# A nanobody against thioredoxin, swap by swap

A tryptophan sits on a strand near the start of our target, a thioredoxin from Bacillaceae. It belongs to a hydrophobic patch bordered by an acidic helix and largely polar loops.

Target sequence: MVEWEKKQLMIQNEGLVLLYLYTPMCGTCQVAKRMLTVIDELLPSIVIHSVNLNYFPNEAKELEIESVPCLLIYNDGKEMERVYAFQSVSYLHELIKQYVH

Starting nanobody: EVQLVESGGGLVQPGGSLRLSCAASDFFFMLRIMSWVRQAPGKGLEWIGRIAANGTTEYNPSLESLVTISRDNSKNTLYLQMNSLRAEDTATYYCARQRPNNGGSPGIEALDVWGQGTTVTVSS

Here is the predicted structure of the unmutated complex.
């Protein structure tokens, strides 16, 4: 996964953007991160951006983010998925694989 | 508050070049398709083009030879490079954000957030 920082970002996407939204004090976010690390290995063509929402409160408000952890999948500027319940690696793999070519 | 702020407008001689900037704040700029639109004095809005999150561009065919749209997602900034400017390119230039679910069509109707505009005057 690639950590999103306000002043440093290299975006190498073909219209698909995956954001993993977290905060450092979120206990369940560590489990979600480990699941997404496995997904990153299973689907090497995708880039998952990690976003620490403590640095992006207005952006979180604009998107109406309800809680962390949260996975957003955007394609060509359209929100395709918004996941708060990560469930399992199998669930996330099947969900994300739909958008991979 | 979601904002788009254009800058870089001004007076330029015919044949000159100008680069406009648009600073975005309070939304995840990298997720969104961004557009440029212009309005010449006394005229309607003219769509210039758009740029997808990945940098892929689409232009109004009538302006394609004049303009280049680029973005720097690390700076939340959208750019419009204009070359070989003519008096008819005098206009207010607007930065705008495309709706996340616009039904697929490019154009002015797909835009949900607009900047205040920056004025470009091409004159001797």
């Amino acid at each position: 996964m690639v950590e999103w920082e306000k002043k440093q970002l290299m975006i190498q996407n073909e219209g698909l953007v995956l954001l993993y939204l977290y905060t450092p004090m979120c206990g369940t976010c560590q489990v979600a991160k480990r699941m997404l690390t496995v997904i990153d290995e299973l689907l090497p063509s995708i880039v998952i951006h990690s976003v620490n929402l403590n640095y992006f409160p207005n952006e979180a408000k604009e998107l109406e983010i309800e809680s962390v952890p949260c996975l957003l999948i955007y394609n060509d500027g359209k929100e395709m998925e918004r996941v708060y319940a990560f469930q399992s690696v199998s669930y996330l793999h099947e969900l994300i694989k739909q958008y991979v070519h | 508050e979601v904002q788009l702020v254009e800058s870089g407008g001004g007076l330029v001689q015919p044949g000159g070049s100008l680069r406009l900037s648009c600073a975005a704040s309070d939304f995840f700029f990298m997720l969104r398709i961004m557009s440029w639109v212009r309005q010449a004095p006394g005229k309607g809005l003219e769509w210039i083009g758009r740029i997808a999150a990945n940098g892929t561009t689409e232009y109004n065919p009538s302006l394609e030879s004049l303009v280049t749209i680029s973005r720097d997602n690390s700076k939340n900034t959208l750019y419009l490079q204009m070359n070989s400017l003519r008096a008819e390119d005098t206009a207010t230039y607007y930065c705008a954000r495309q709706r996340p679910n616009n039904g697929g069509s490019p154009g002015i109707e797909a835009l949900d957030v607009w900047g205040q505009g920056t004025t470009v005057t091409v004159s001797s």

Every structure and outcome here is computed, and none comes from a binding experiment. Residues are numbered sequentially along each chain, not by an antibody scheme. All swaps are in the binder, and each design is compared with its parent, the best design so far.

## CDR1 and the neighboring CDR3

Problem: What happens when CDR1 takes two smaller residues, through Asp26Gly and Phe28Leu?

Solution: The design scores far below the parent and cannot be placed reliably on the target. In the parent, Asp26 hydrogen-bonds to target Asn58, while Phe28 nestles among target Leu19, Val51, Phe56, Glu59 and Leu63. Glycine has no side chain to make that bond, and leucine probably underfills the ring's space.

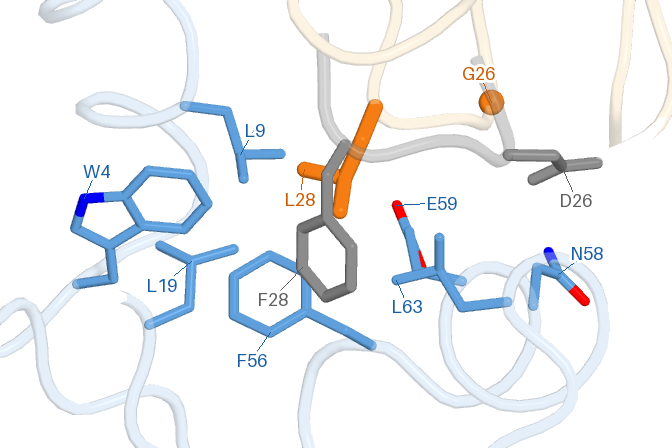
Asp26Gly and Phe28Leu near target Phe56, Asn58 and Leu63, with old side chains gray, new ones orange and target residues blue. Dashes in these pictures mark polar contacts in a single prediction; some don't hold up in repeat predictions, and the text doesn't count them.

Problem: How does Met30Asp in CDR1 fare with Arg97His in CDR3?

Solution: The pair is predicted to be very damaging, leaving the binding mode uncertain. The parent's Met30 rests against target Leu19 and His49, and its Arg97 forms a salt bridge with target Glu62. Aspartate would bring charge to a greasy surface, and the shorter, mostly neutral histidine is unlikely to keep the bridge.

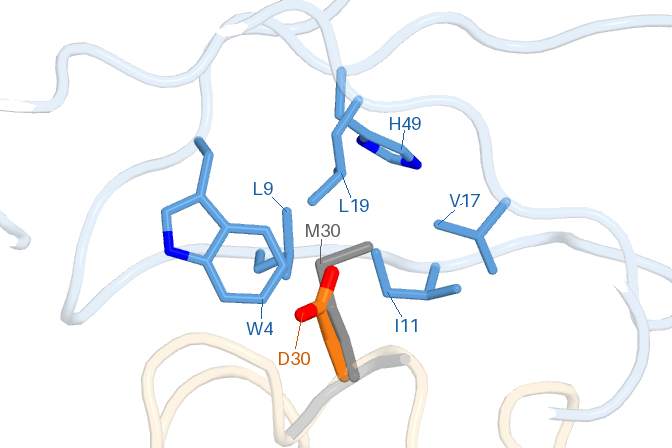
Met30Asp, overlaid on the parent's pose, near target Leu19 and His49.

Problem: What about Ile33Trp in CDR1 with Arg99Gly in CDR3?

Solution: This design scores above the parent and replaces it. Where Ile33 simply lay against target Asp76 and Gly77, Trp33 hydrogen-bonds to the backbone and side chain of Asp76. Position 99 has no lasting contact before or after, so tryptophan is the likelier contributor, though it is not tested alone. Elsewhere, binder Ser74 meets target Lys7, while binder Phe28 and Met30 lose target Leu19 and His49, respectively.

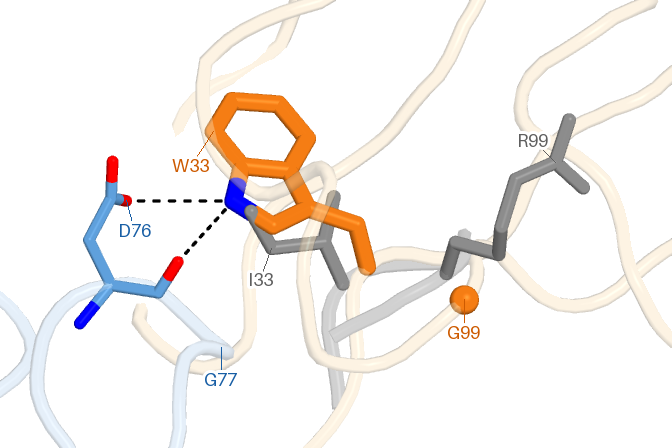
Ile33Trp and Arg99Gly, with target Asp76 and Gly77.

Problem: Suppose a CDR1 ring moves along the loop, through Phe28Leu and Met30Phe. What follows?

Solution: The calculation strongly disfavors it and finds no dependable arrangement. In this parent, Phe28 and Met30 both touch target Trp4, but Phe28 also reaches the target helix at Glu59 and Leu63. A ring at 30 apparently cannot stand in for one at 28.

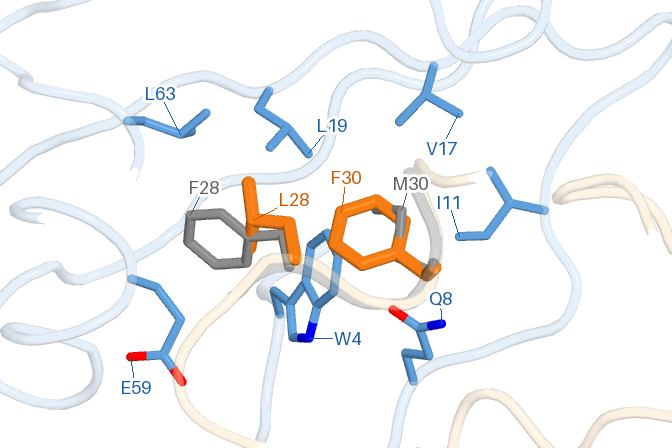
Phe28Leu and Met30Phe, overlaid near target Trp4, Leu19 and Leu63.

Problem: What do two glutamines do, Leu31Gln in CDR1 and Pro100Gln in CDR3?

Solution: They are predicted to impair binding severely, and their contacts cannot be assigned. The parent's Leu31 sits on target Val17, Leu19 and Tyr74, whereas its Pro100 only grazes target Gly77, Lys78 and Glu79. Burying a polar amide on those hydrophobic strands is a plausible cost.

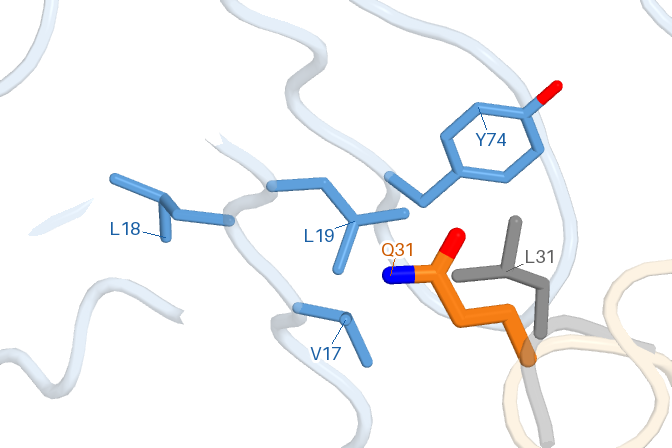
Leu31Gln, overlaid near target Val17, Leu19 and Tyr74.

Problem: How does CDR1 respond to Phe27Ile and Phe28Tyr?

Solution: The design scores far below the parent, with no trustworthy pose. Binder Phe27 had leaned on target Glu62, which branched isoleucine may cover poorly. Tyrosine's hydroxyl may also crowd the largely nonpolar pocket around binder position 28.

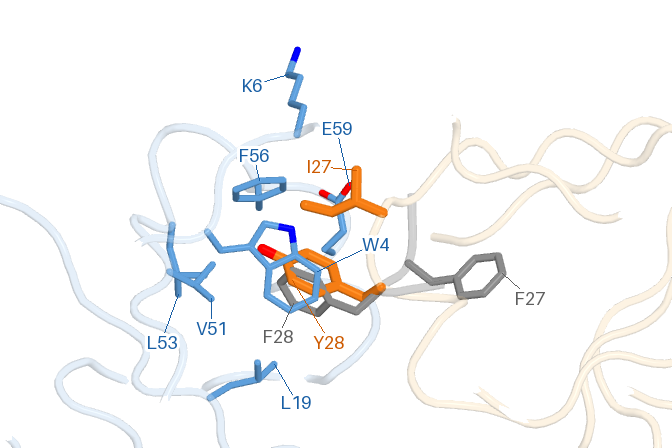
Phe27Ile and Phe28Tyr, overlaid near target Trp4, Phe56 and Glu59.

Problem: Where do Trp33Met in CDR1 and Arg97Tyr in CDR3 leave us?

Solution: The pair is computed to be highly unfavorable, and the complex is unresolved. Methionine lacks the ring NH that tryptophan can offer target Asp76, and neutral tyrosine cannot form a salt bridge with target Glu62. Either loss could be responsible.

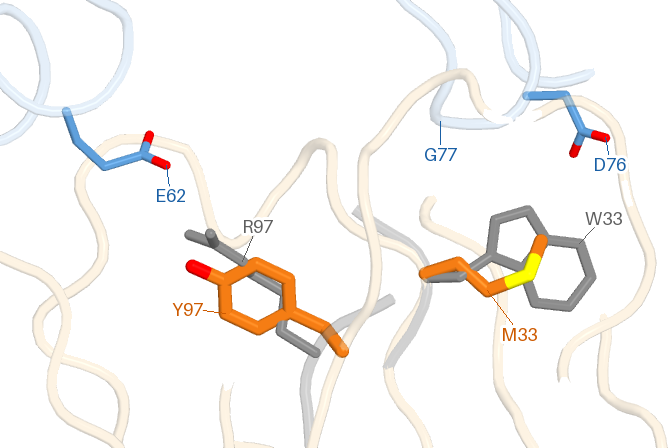
Trp33Met and Arg97Tyr, overlaid near target Glu62 and Asp76.

## CDR2 and the start of CDR1

Problem: What comes of Ala52Arg and Asn54Ser, both in CDR2?

Solution: They are predicted to improve binding, and this design becomes the parent. Ala52 had no steady partner, and Asn54 only brushed target Gln12, Glu14 and Gly15. Now the binder shifts, Arg52 forms a salt bridge with target Asp76, and Ser54 hydrogen-bonds to the same residue through backbone and side chain. Surrounding a carboxylate with positive charge and donors plausibly explains the gain.

Binder Ala53 also meets target Asp76, and binder Asn102 bonds to the backbone of target Gly77. In exchange, Trp33 gives up its bond to the Asp76 side chain, while binder Leu31 and Ser74 leave target Leu19 and Lys7, respectively.

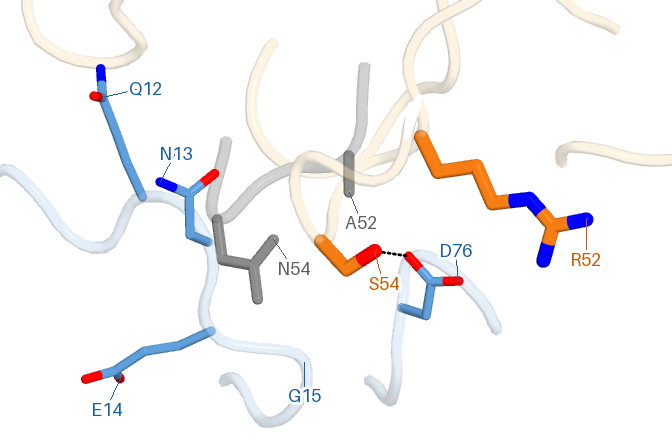
Ala52Arg and Asn54Ser, with target Glu14, Gly15 and Asp76.

Problem: What if CDR1 begins with two tyrosines, Asp26Tyr and Phe27Tyr?

Solution: This is strongly disfavored by the calculation, which settles on no clear pose. Replacing Asp26 removes a like charge near target Glu59, but presumably also the hydrogen bond to target Asn58. The added bulk may disturb how position 27 lies on target Glu62.

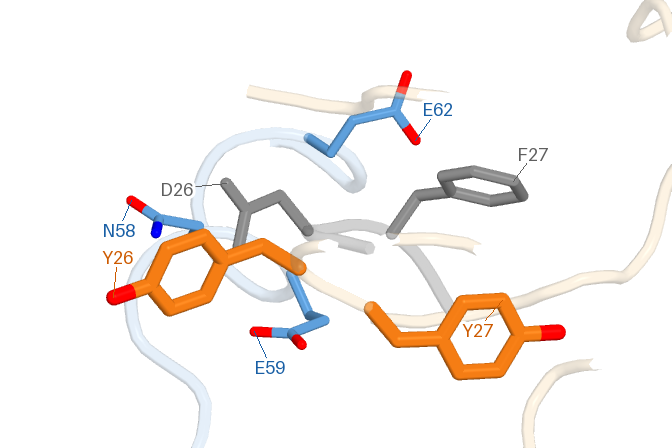
Asp26Tyr and Phe27Tyr, overlaid near target Asn58, Glu59 and Glu62.

## Binder position 31 and the target's strands

Problem: How do Leu31Ile in CDR1 and Arg52Leu in CDR2 compare with the parent?

Solution: They score far below it, without a credible docking geometry. Leucine at 52 cannot keep the salt bridge to target Asp76. Isoleucine stays hydrophobic, but its earlier branch may fit target Val17 and Tyr74 less well.

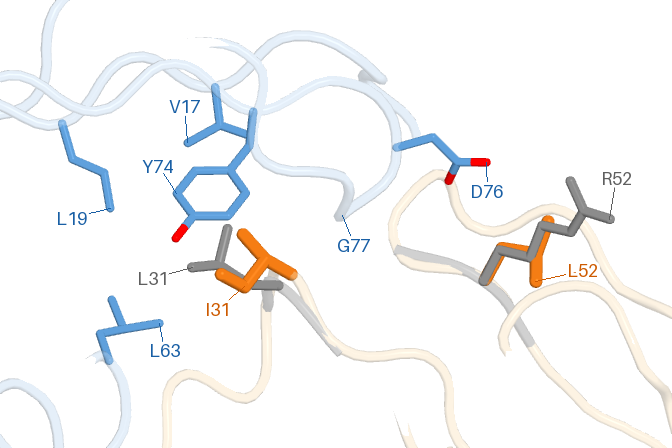
Leu31Ile and Arg52Leu, overlaid near target Val17, Tyr74 and Asp76.

Problem: What about small polar residues there, Leu31Ser and Arg52Asn?

Solution: These are predicted to be very damaging, and the placement is again uncertain. Serine would leave target Val17 and Tyr74 poorly covered, while asparagine lacks arginine's reach and charge for target Asp76.

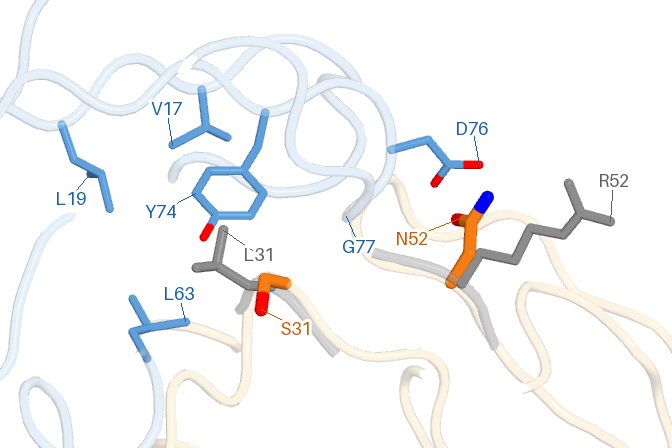
Leu31Ser and Arg52Asn, overlaid near target Val17, Tyr74 and Asp76.

Problem: What does Leu31Phe do alongside Asn102His in CDR3?

Solution: The combination is computed to be highly unfavorable and yields no reliable complex. Phenylalanine may be too large for leucine's place against target Val17 and Tyr74, and histidine may miss asparagine's bond to the backbone of target Gly77.

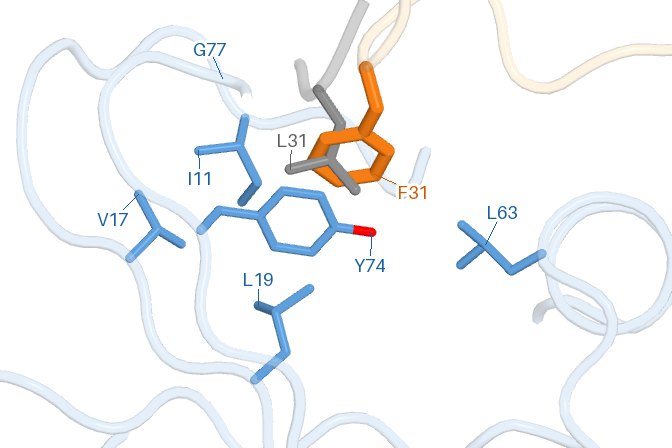
Leu31Phe, with target Val17, Leu19 and Tyr74.

## Across CDR1 and CDR2

Problem: What is the effect of Met30Phe in CDR1 with Ala53Thr in CDR2?

Solution: The pair is predicted to be tolerated, scoring about level with the parent, which stays. Phe30 keeps methionine's contacts with target Trp4 and Leu19 and adds Gln8, Ile11 and Val17. Thr53 trades contact with target Asp76 for hydrogen bonds to the backbones of target Glu14 and Gly77. Binder Asn73 gains a bond to target Gln12, while Ser54 sits less snugly on target Asp76.

The contacts do not explain why these additions bring no gain. Still, tolerance of Phe30 here points to Phe28Leu as the likelier liability in their earlier pairing.

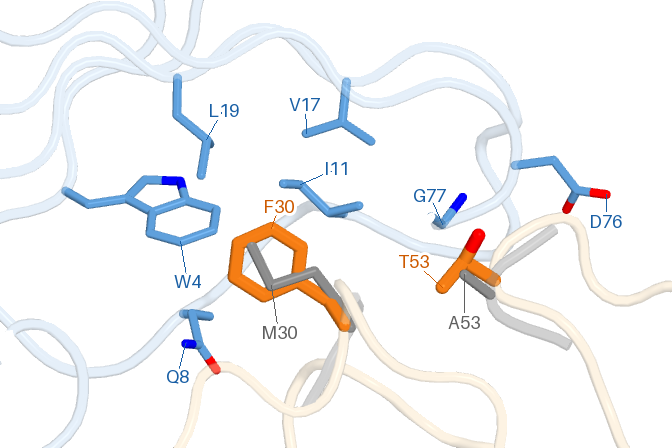
Met30Phe and Ala53Thr, with target Trp4, Ile11, Leu19 and Gly77.

Problem: How do Phe28Met in CDR1 and Ser54Asp in CDR2 fare?

Solution: They are predicted to impair binding greatly, and no convincing pose emerges. Flexible methionine may not replace the flat ring among target Trp4, Phe56 and Leu63. Aspartate would probably repel target Asp76, serine's hydrogen-bond partner.

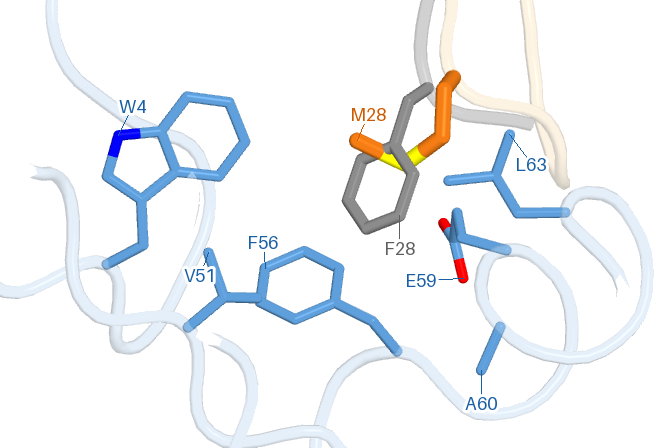
Phe28Met, overlaid near target Trp4, Val51, Phe56 and Leu63.

Problem: What follows from Asp26Thr in CDR1 and Gly55Tyr in CDR2?

Solution: The design scores below the parent. Thr26 still touches target Asn58 but loses the hydrogen bond. Tyr55 rests on target Met10, whereas glycine only skimmed target Asn13. Binder Met30 moves from target Leu19 to Val17, and binder Leu31 gains target Leu63. The lost bond may outweigh both the new packing and the relief of repulsion from target Glu59.

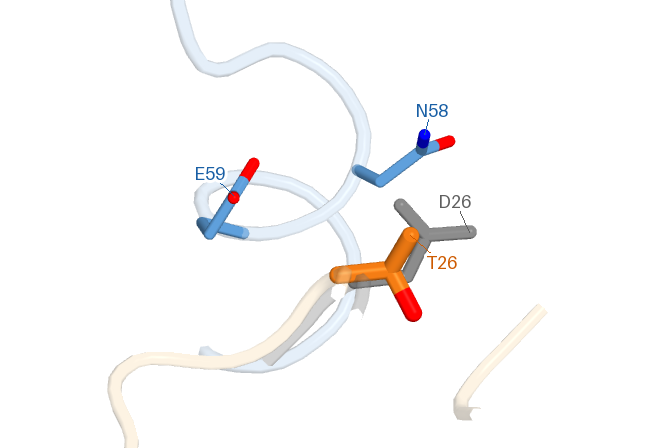
Asp26Thr, with target Asn58 and Glu59.

Problem: What if each loop takes a tyrosine, through Leu31Tyr and Ser54Tyr?

Solution: The calculation strongly disfavors this and cannot position the binder with confidence. The rings probably crowd the places where Leu31 meets target Val17 and Tyr74 and where little Ser54 bonds to target Asp76.

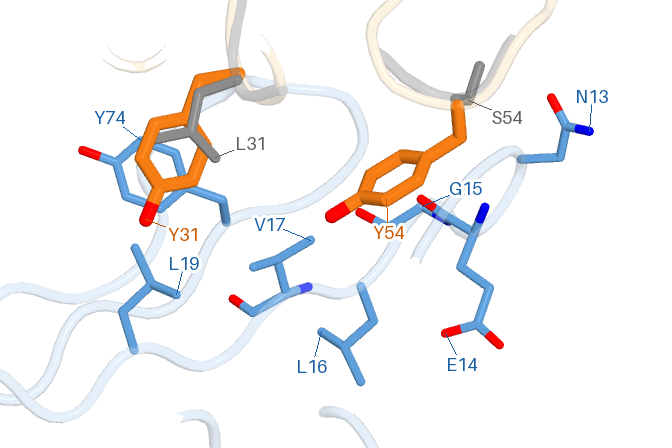
Leu31Tyr and Ser54Tyr, overlaid near target Glu14, Val17 and Tyr74.

## The whole interface

The best design of the series carries Ile33Trp, Ala52Arg, Asn54Ser and Arg99Gly. It scores far above the start, and its interface is predicted with moderate confidence.

Final nanobody: EVQLVESGGGLVQPGGSLRLSCAASDFFFMLRWMSWVRQAPGKGLEWIGRIRASGTTEYNPSLESLVTISRDNSKNTLYLQMNSLRAEDTATYYCARQGPNNGGSPGIEALDVWGQGTTVTVSS

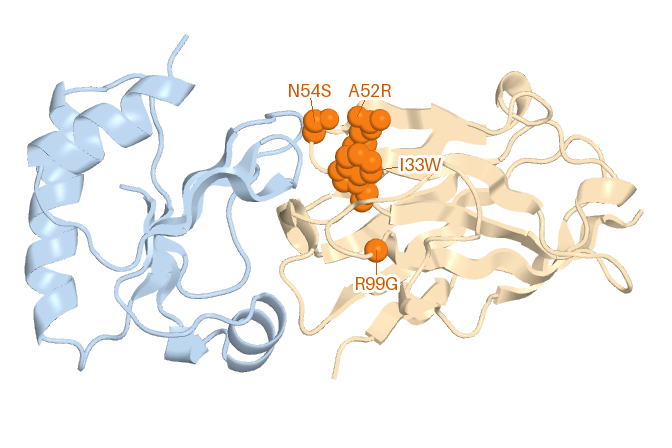
The final complex, with the target pale blue, the binder pale orange and side chains that differ from the start as orange spheres.

What does this target want? Since the swaps come in pairs, preferences at single positions are inferences. On the hydrophobic patch, the predictions favor binder Phe28 and Leu31, with methionine or phenylalanine at 30. Along the target helix, they favor binder Asp26 bonding to Asn58, with Phe27 and a positive Arg97 against Glu62. Around target Asp76, they favor positive charge and hydrogen-bond donors, supplied by binder Arg52, Trp33 and a small Ser54.

The predictions disfavor designs that reshape binder positions 27, 28 or 31, put polar groups on the hydrophobic patch, give up the bond to target Asn58, remove either salt-bridging arginine, or bring bulk or negative charge to binder position 54.